Editing a minibinder against a pentapeptide repeat protein

The target was a pentapeptide repeat-containing protein from Oscillatoriales.

Target sequence: MKSRILASSVLLLLLCSGCGANSQHLRRLRVSKQCQGCSLERADLKSAVLAGANLRGSHLNRADISGANLFSADLNHASLVGANLRGSDLRVANLSGANLSETNLSGADLSGANLQNANLSGANLENADLSGANLLNAQLIGANTKGANLADIQSEGAIGLGMEEPKAIQ

Starting binder sequence: MTIEELTEALKKIFTPEELEIFLETFRPEGSGKTSNASITVSYDKSKGRVIIKVGDNQFVLKQRPE

Computed backbone of the complex, before any changes:
């Protein structure tokens, strides 16, 4: 099928924002919040209510999760490469081992989140709240931490900009 | 730490609904069996912080400003 036909329609573009996602998995996530290992690439989850959701090992690359409530969600080892999490609530989410490279986390609330061993390379954390976050061994090379709240982070073994001289800790 | 002290500390951070969700999410039971995972909560009164350990996960939370 020609991708130009799909891209030439505004309605088709909106549907294509979720065209990588398994429709059964997306329904299961929205109904039960239990979606371990789900295929959710490019899913449209904007403003979704996903507090406490089980998303362990799920595939969320390039998904739109902006403004979503992911409070206390379990995203352990999830893949979120290039996902949009702008302004989302990720307080006390488990993102340990997650791949968040190139993810837009600007303005997100990550306070108290577990990001141990997470890959945040190239992520946009501008104005994000990371206070109390666990960044043990996290990779942040190329991440934008301008304006981020880095108070009380745990950063042993973390690599990248902002880990050498975090403003909020000084 | 007593249950009452723990509850009071967590109420300064979470709403009752949020607390229920947090504890349900991170208190896993094994597949049809009792999990040995424990929940450990400690309160650092000098910094107004609550440290919560659930299995291999650790969360450090600030109390909301009074």
């Amino acid at each position: 099928m020609k991708s130009r036909i799909l891209a030439s329609s505004v309605l088709l573009l909106l549907l294509c924002s979720g065209c990588g996602a398994n429709s059964q998995h997306l329904r299961r996530l929205r109904v039960s919040k239990q979606c371990q290992g789900c295929s959710l690439e490019r899913a449209d989850l904007k403003s979704a209510v996903l507090a406490g959701a089980n998303l362990r090992g799920s595939h969320l690359n390039r998904a739109d999760i902006s403004g979503a409530n992911l409070f206390s969600a379990d995203l352990n080892h999830a893949s979120l490469v290039g996902a949009n999490l702008r302004g989302s609530d990720l307080r006390v989410a488990n993102l340990s081992g997650a791949n968040l490279s190139e993810t837009n986390l600007s303005g997100a609330d990550l306070s108290g989140a577990n990001l141990q061993n997470a890959n945040l390379s190239g992520a946009n954390l501008e104005n994000a709240d990371l206070s109390g976050a666990n960044l043990l061994n996290a990779q942040l090379i190329g991440a934008n931490t301008k304006g981020a709240n880095l108070a009380d982070i745990q950063s042993e073994g973390a690599i990248g900009l902002g880990m050498e001289e975090p403003k909020a800790i000084q | 730490m007593t249950i009452e002290e723990l509850t009071e500390a967590l109420k300064k951070i979470f709403t009752p609904e949020e607390l229920e969700i947090f504890l349900e999410t991170f208190r896993p039971e094994g597949s049809g069996k009792t999990s040995n995972a424990s929940i450990t909560v400690s309160y650092d009164k000098s910094k107004g912080r609550v440290i919560i350990k659930v299995g291999d996960n650790q969360f450090v939370l600030k109390q909301r400003p009074e």

All structures were modeled, and the effects on binding are estimates that have not been tested by experiment.

In step 1, carrying F14L and F22L, the binder formed a predicted interaction weaker than that of its parent, the best design so far. F14, in a loop, had rested against target F71 and V92, and F22, in helix 2, against target S72 and V92. The variant could not be placed reliably on the target. Leucine is hydrophobic but lacks a broad, flat ring, so one or both sites may have needed that larger surface.

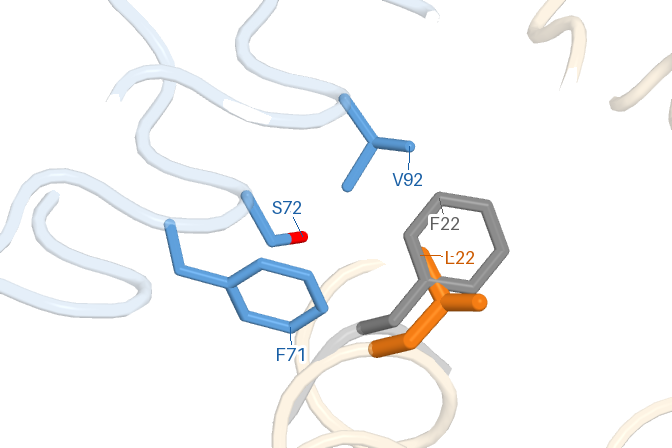
F22L near target F71, S72 and V92, with the old side chain in gray, the new one in orange and target residues in blue. In every panel, a dashed line is a polar contact in that particular model; a bond that most other predictions lack is treated as absent in the text.

Step 2 combined F22M, F26L and R49W, which were predicted to weaken binding. Binder F26, in helix 2, had lain against target S72, D74 and N94, while R49, in strand 2, had only grazed target D152. No dependable binding mode emerged. The edits removed two rings from the helix and a positive charge near an acidic group, and any of these losses could have mattered.

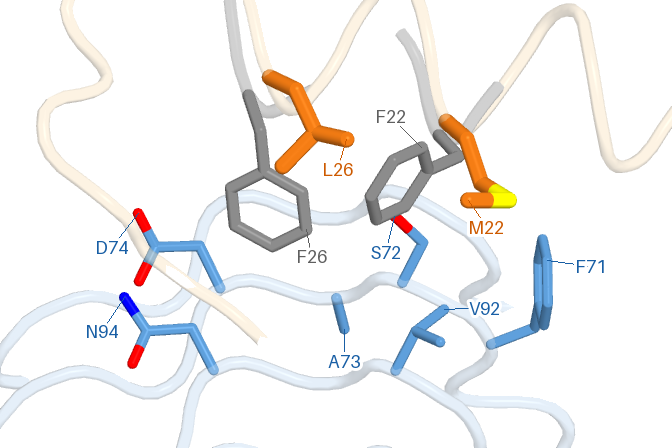
F22M and F26L with target F71, S72, A73, D74, V92 and N94.

For E18I and T25Q, both in helix 2, the predicted consequence in step 3 was a loss of binding strength. Binder E18 had contacted target F71 and formed a salt bridge with target R91, whereas T25 had lightly brushed target G52, S72 and D74. The variant's position was uncertain. Isoleucine cannot pair with arginine, which offers one explanation, but the longer glutamine may also have fitted poorly.

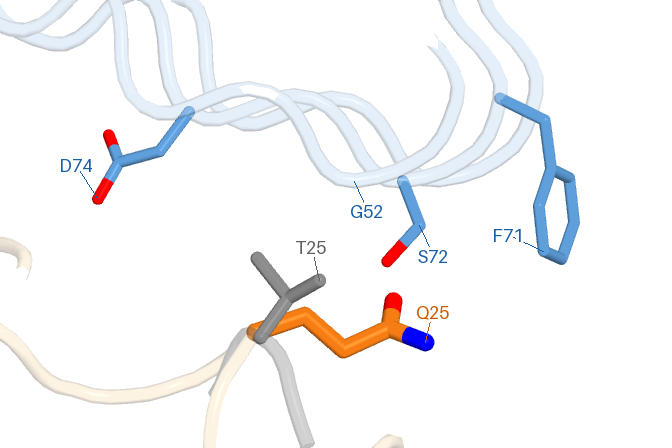
T25Q laid onto the parent's pose, beside target G52, F71, S72 and D74.

In step 4, the modeled effect of E18V and I21V on binding was detrimental. Valine at 18 again removed the charge that had paired with target R91. Valine at 21 shortened a helix 2 side chain that had nestled against target A51 and F71. With no trustworthy arrangement to inspect, lost charge and reduced hydrophobic contact could not be told apart.

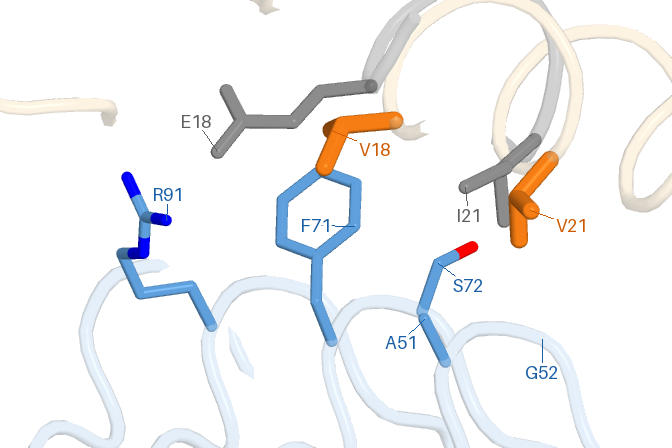
I21V and E18V among target A51, G52, F71, S72 and R91.

With I13A and F59M in step 5, the binder formed a predicted interaction stronger than the parent's, and it became the new parent. Binder I13, in helix 1, had made no lasting contact, and alanine there just reached target R91. In strand 3, F59 had lain against target V92 and N114, while M59 met target G112. The binder shifted, and its N57 lost a hydrogen bond to target N94. Flexible methionine may have settled more easily against glycine, which has no side chain, although I13A could also have contributed.

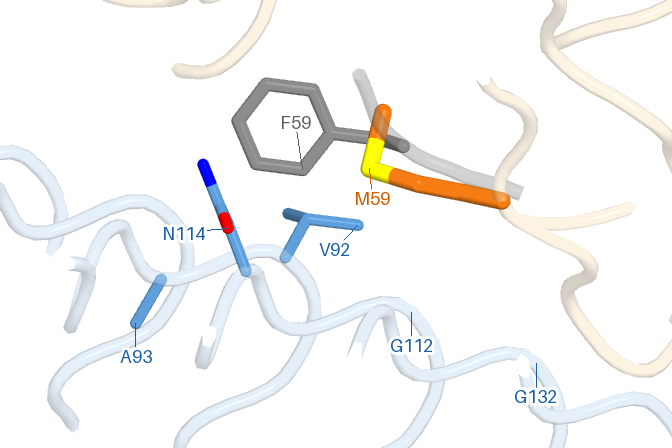
F59M with target V92, A93, G112, N114 and G132.

Step 6 introduced I21A and N57M, which were predicted to weaken binding greatly. Alanine removed most of the side chain that had covered target A51 and F71. Binder N57, in strand 3, had only skimmed target Q116 and Q154 in this parent. The variant found no reliable placement. Lost packing at 21 was a plausible cause, but the loss of the polar amide at 57 could not be excluded.

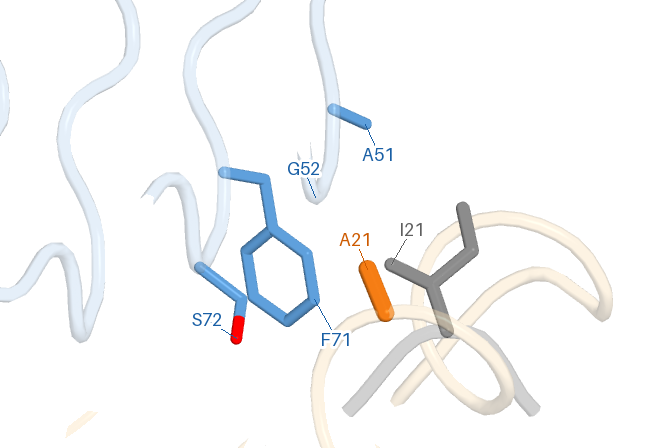
I21A beside target A51, G52, F71 and S72.

For D56W in step 7, the predicted consequence for complex formation was essentially no difference, and the parent was retained. Neither aspartate nor tryptophan at this loop position held a steady contact with the target. Elsewhere, binder R49 came to rest against target D152, while M59 lost touch with target G112. The large ring presumably added little because it had no target surface to cover.

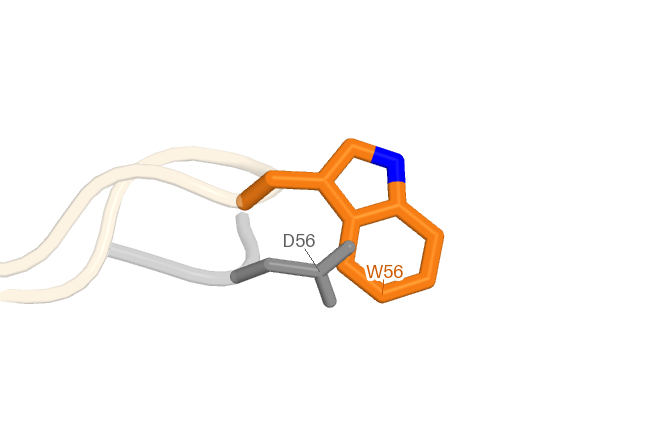
D56W, with no target residue close enough to be drawn.

In step 8, the modeled effect of A9V, K47R and V60T on binding was favorable, and all three were carried forward. Binder positions 9, in helix 1, and 47, in a loop, made no persistent contact before or after. In strand 3, T60 kept valine's backbone-to-backbone hydrogen bond with target G132 and its contact with target D152, but no longer packed against G132. Binder N57 gained a hydrogen bond to target N134. Threonine retains valine's branched shape and adds a hydroxyl, which may suit this polar neighborhood, though no edit could be credited alone.

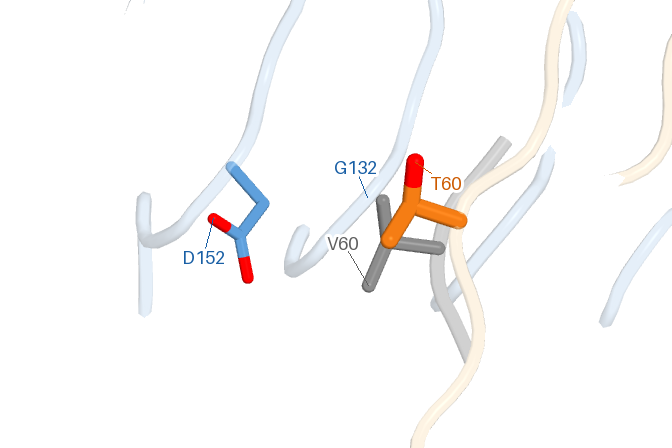
V60T next to target G132 and D152.

Carrying N57W and T60N in step 9, the binder formed a weaker predicted interaction than the parent did. W57 lay against target N114 and N134 but lacked asparagine's hydrogen bond to N134. N60 touched target G132 and D152 without the backbone hydrogen bond to G132. Binder E18 also came close to target D89, a like charge. Trading hydrogen bonds for simple contact may have been costly, particularly as asparagine favors strands less than threonine does.

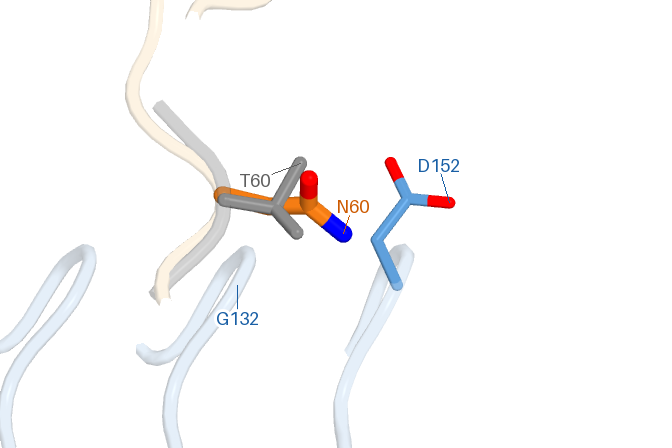
T60N next to target G132 and D152.

In step 10, F22Y, R27M and M59V were predicted to weaken binding. Y22 kept the contacts that binder F22 now made with target F71 and V92. In a loop, R27M removed a positive charge near target R56, which should have eased repulsion, and methionine made no steady contact. V59 still met target G112 but had lost methionine's contact with V92. The shorter reach at 59 offered one explanation, although tyrosine's added hydroxyl might also have been unwelcome.

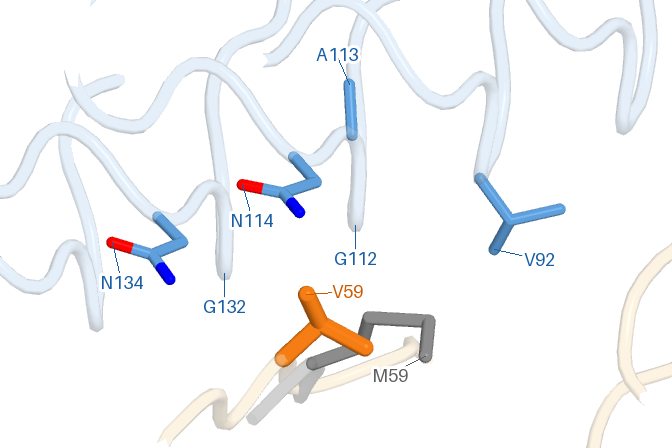
M59V with target V92, G112, A113, N114, G132 and N134.

For F22A in step 11, the predicted consequence for binding was a large loss. The ring had spanned target F71 and V92, and without it the binder could not be positioned with confidence. Because this edit stood alone, it showed the importance of position 22 directly. A methyl group was probably far too small to cover this hydrophobic patch, and the ring may also have supported the binder's own fold.

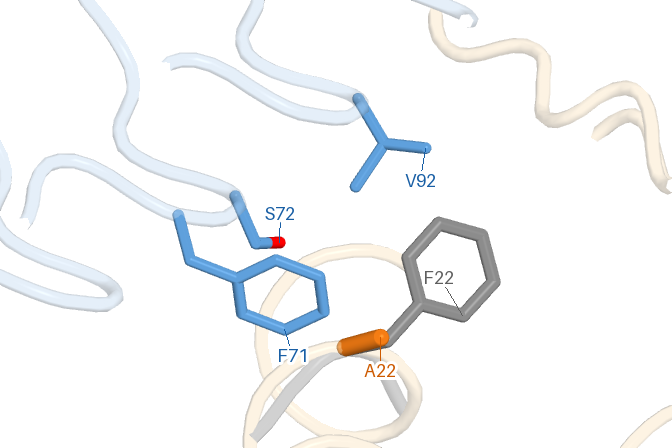
F22A facing target F71, S72 and V92.

In step 12, the modeled effect of R47Y on binding was detrimental. Neither side chain in this binder loop touched the target consistently, but binder T60 lost its contact with target D152. Removing a positive charge may have made the approach to that aspartate less favorable, although the direct contacts did not explain the result.

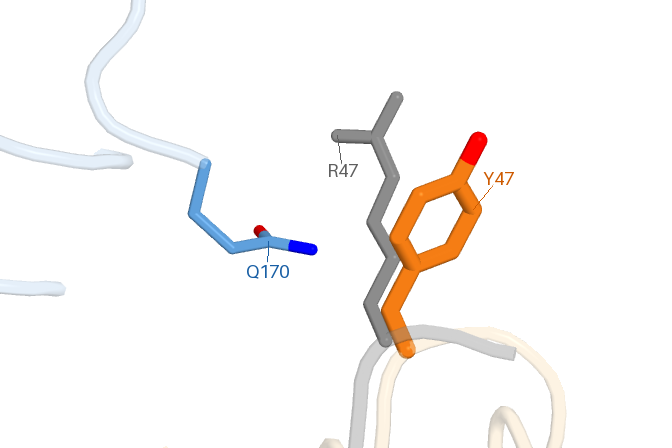
R47Y with target Q170.

With F26K in step 13, the binder formed a predicted interaction far stronger than the parent's, and the edit was kept. Although binder F26 had touched the target in the starting design, it had no stable contact in this parent. K26 formed a hydrogen bond to the backbone of target V92, and binder L61, in strand 3, gained contact with target S111. Lysine's long chain ends in a charged donor that can reach a backbone carbonyl, so the edit probably turned an idle ring into a polar anchor.

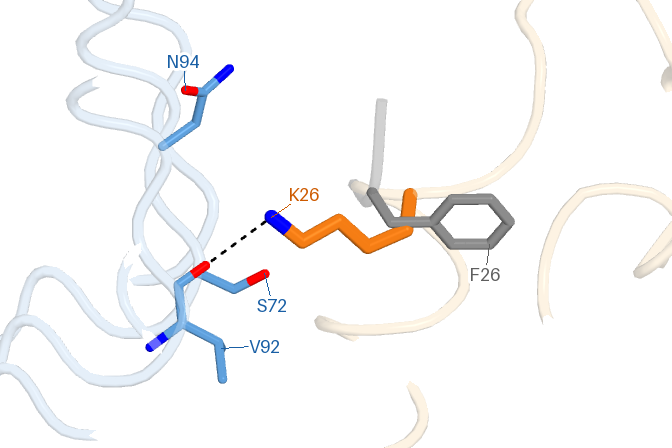
F26K near target S72, V92 and N94.

Step 14 brought together E18A, F22Q and L61F, which were predicted to weaken binding severely. They removed the salt bridge to target R91, replaced the ring over target F71 and V92 with a polar amide, and enlarged a leucine that had fitted against target V92 and S111. The models gave no convincing bound arrangement. Step 11 made the loss of F22 a likely contributor, but the other edits could not be judged separately.

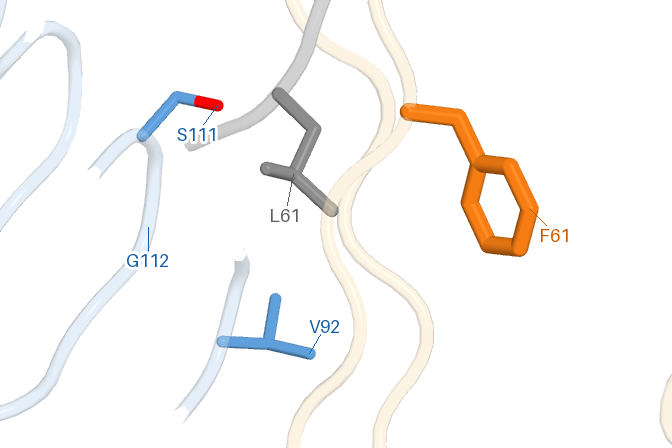
L61F laid onto the parent's pose, beside target V92, S111 and G112.

For T25Q, made alone in step 15, the predicted consequence was a large loss of binding strength. In this parent, binder T25 lay against target G52 and formed a hydrogen bond with target S72. Glutamine kept the G52 contact but not the hydrogen bond, and neighboring K26 lost its bond to the backbone of target V92. Glutamine is also polar, so its greater length was the likely problem, placing the polar group beyond where threonine's hydroxyl had sat.

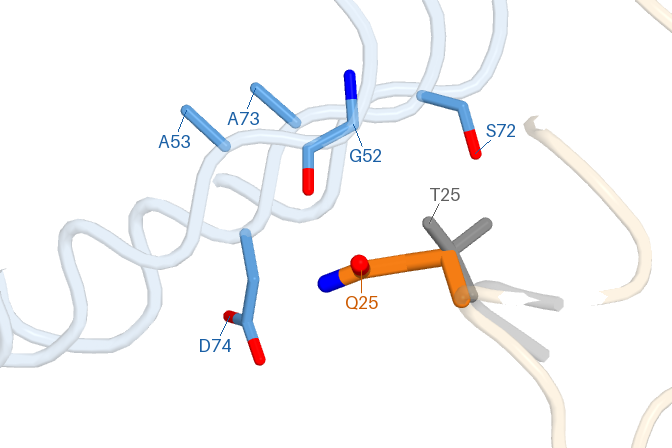
T25Q with target G52, A53, S72, A73 and D74.

In step 16, the modeled effect of F14I, I21F and N57L on binding was strongly detrimental. F14I removed a ring from target F71 and V92, I21F added bulk against target A51 and F71, and N57L eliminated the amide that bonded to target N134. No reliable complex was obtained. All three replacements were hydrophobic, suggesting that hydrophobicity could not substitute for matching shape and hydrogen bonding.

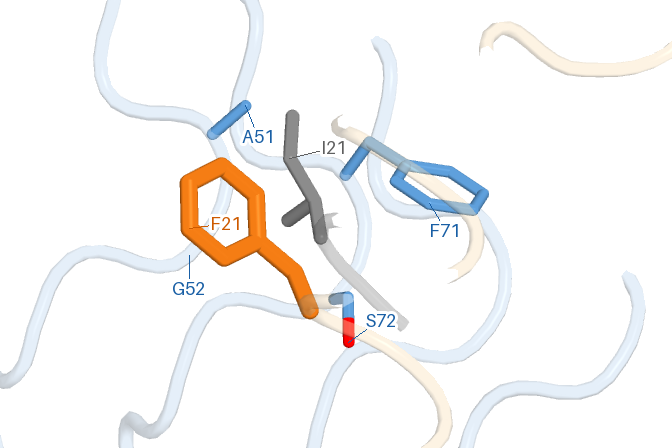
I21F beside target A51, G52, F71 and S72.

The best design overall came from step 13 and carried A9V, I13A, F26K, K47R, F59M and V60T. Its interface was modeled with confidence, and it was predicted to bind far better than the starting design.

Final binder sequence: MTIEELTEVLKKAFTPEELEIFLETKRPEGSGKTSNASITVSYDKSRGRVIIKVGDNQMTLKQRPE

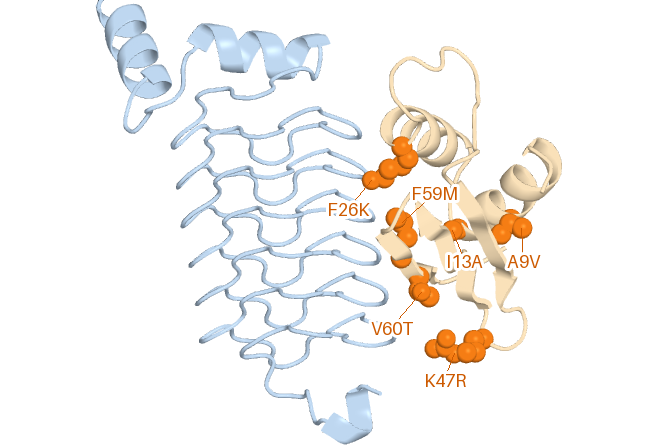
The final complex, with the target in pale blue, the binder in pale orange and side chains that differ from the start as orange spheres.

On this target's loops, the predictions favored a hydrophobic center bordered by well-placed polar groups. Binder F14 and F22 covered target F71 and V92, I21 met target A51 and F71, and the aliphatic M59 and L61 extended the contact from target V92 to G112 and S111, respectively. Around them, the models favored an acid at binder position 18 for target R91, a short hydroxyl-bearing residue at 25 for target S72, and lysine at 26 for the backbone of target V92.

Along strand 3, the favored design used binder N57 to hydrogen-bond with target N134, and the backbones of Q58 and T60 to bond with target Q154 and G132. Binder R47 and R49 both formed salt bridges with target D152 in the final model. Single edits gave the clearest support for F22, T25, K26 and R47, while the other preferences rested on contacts or combined edits. The predictions argued against stripping the ring from 22, lengthening 25 or exchanging the polar anchors for hydrophobic bulk, and showed no benefit from a large ring at 56, out of the target's reach.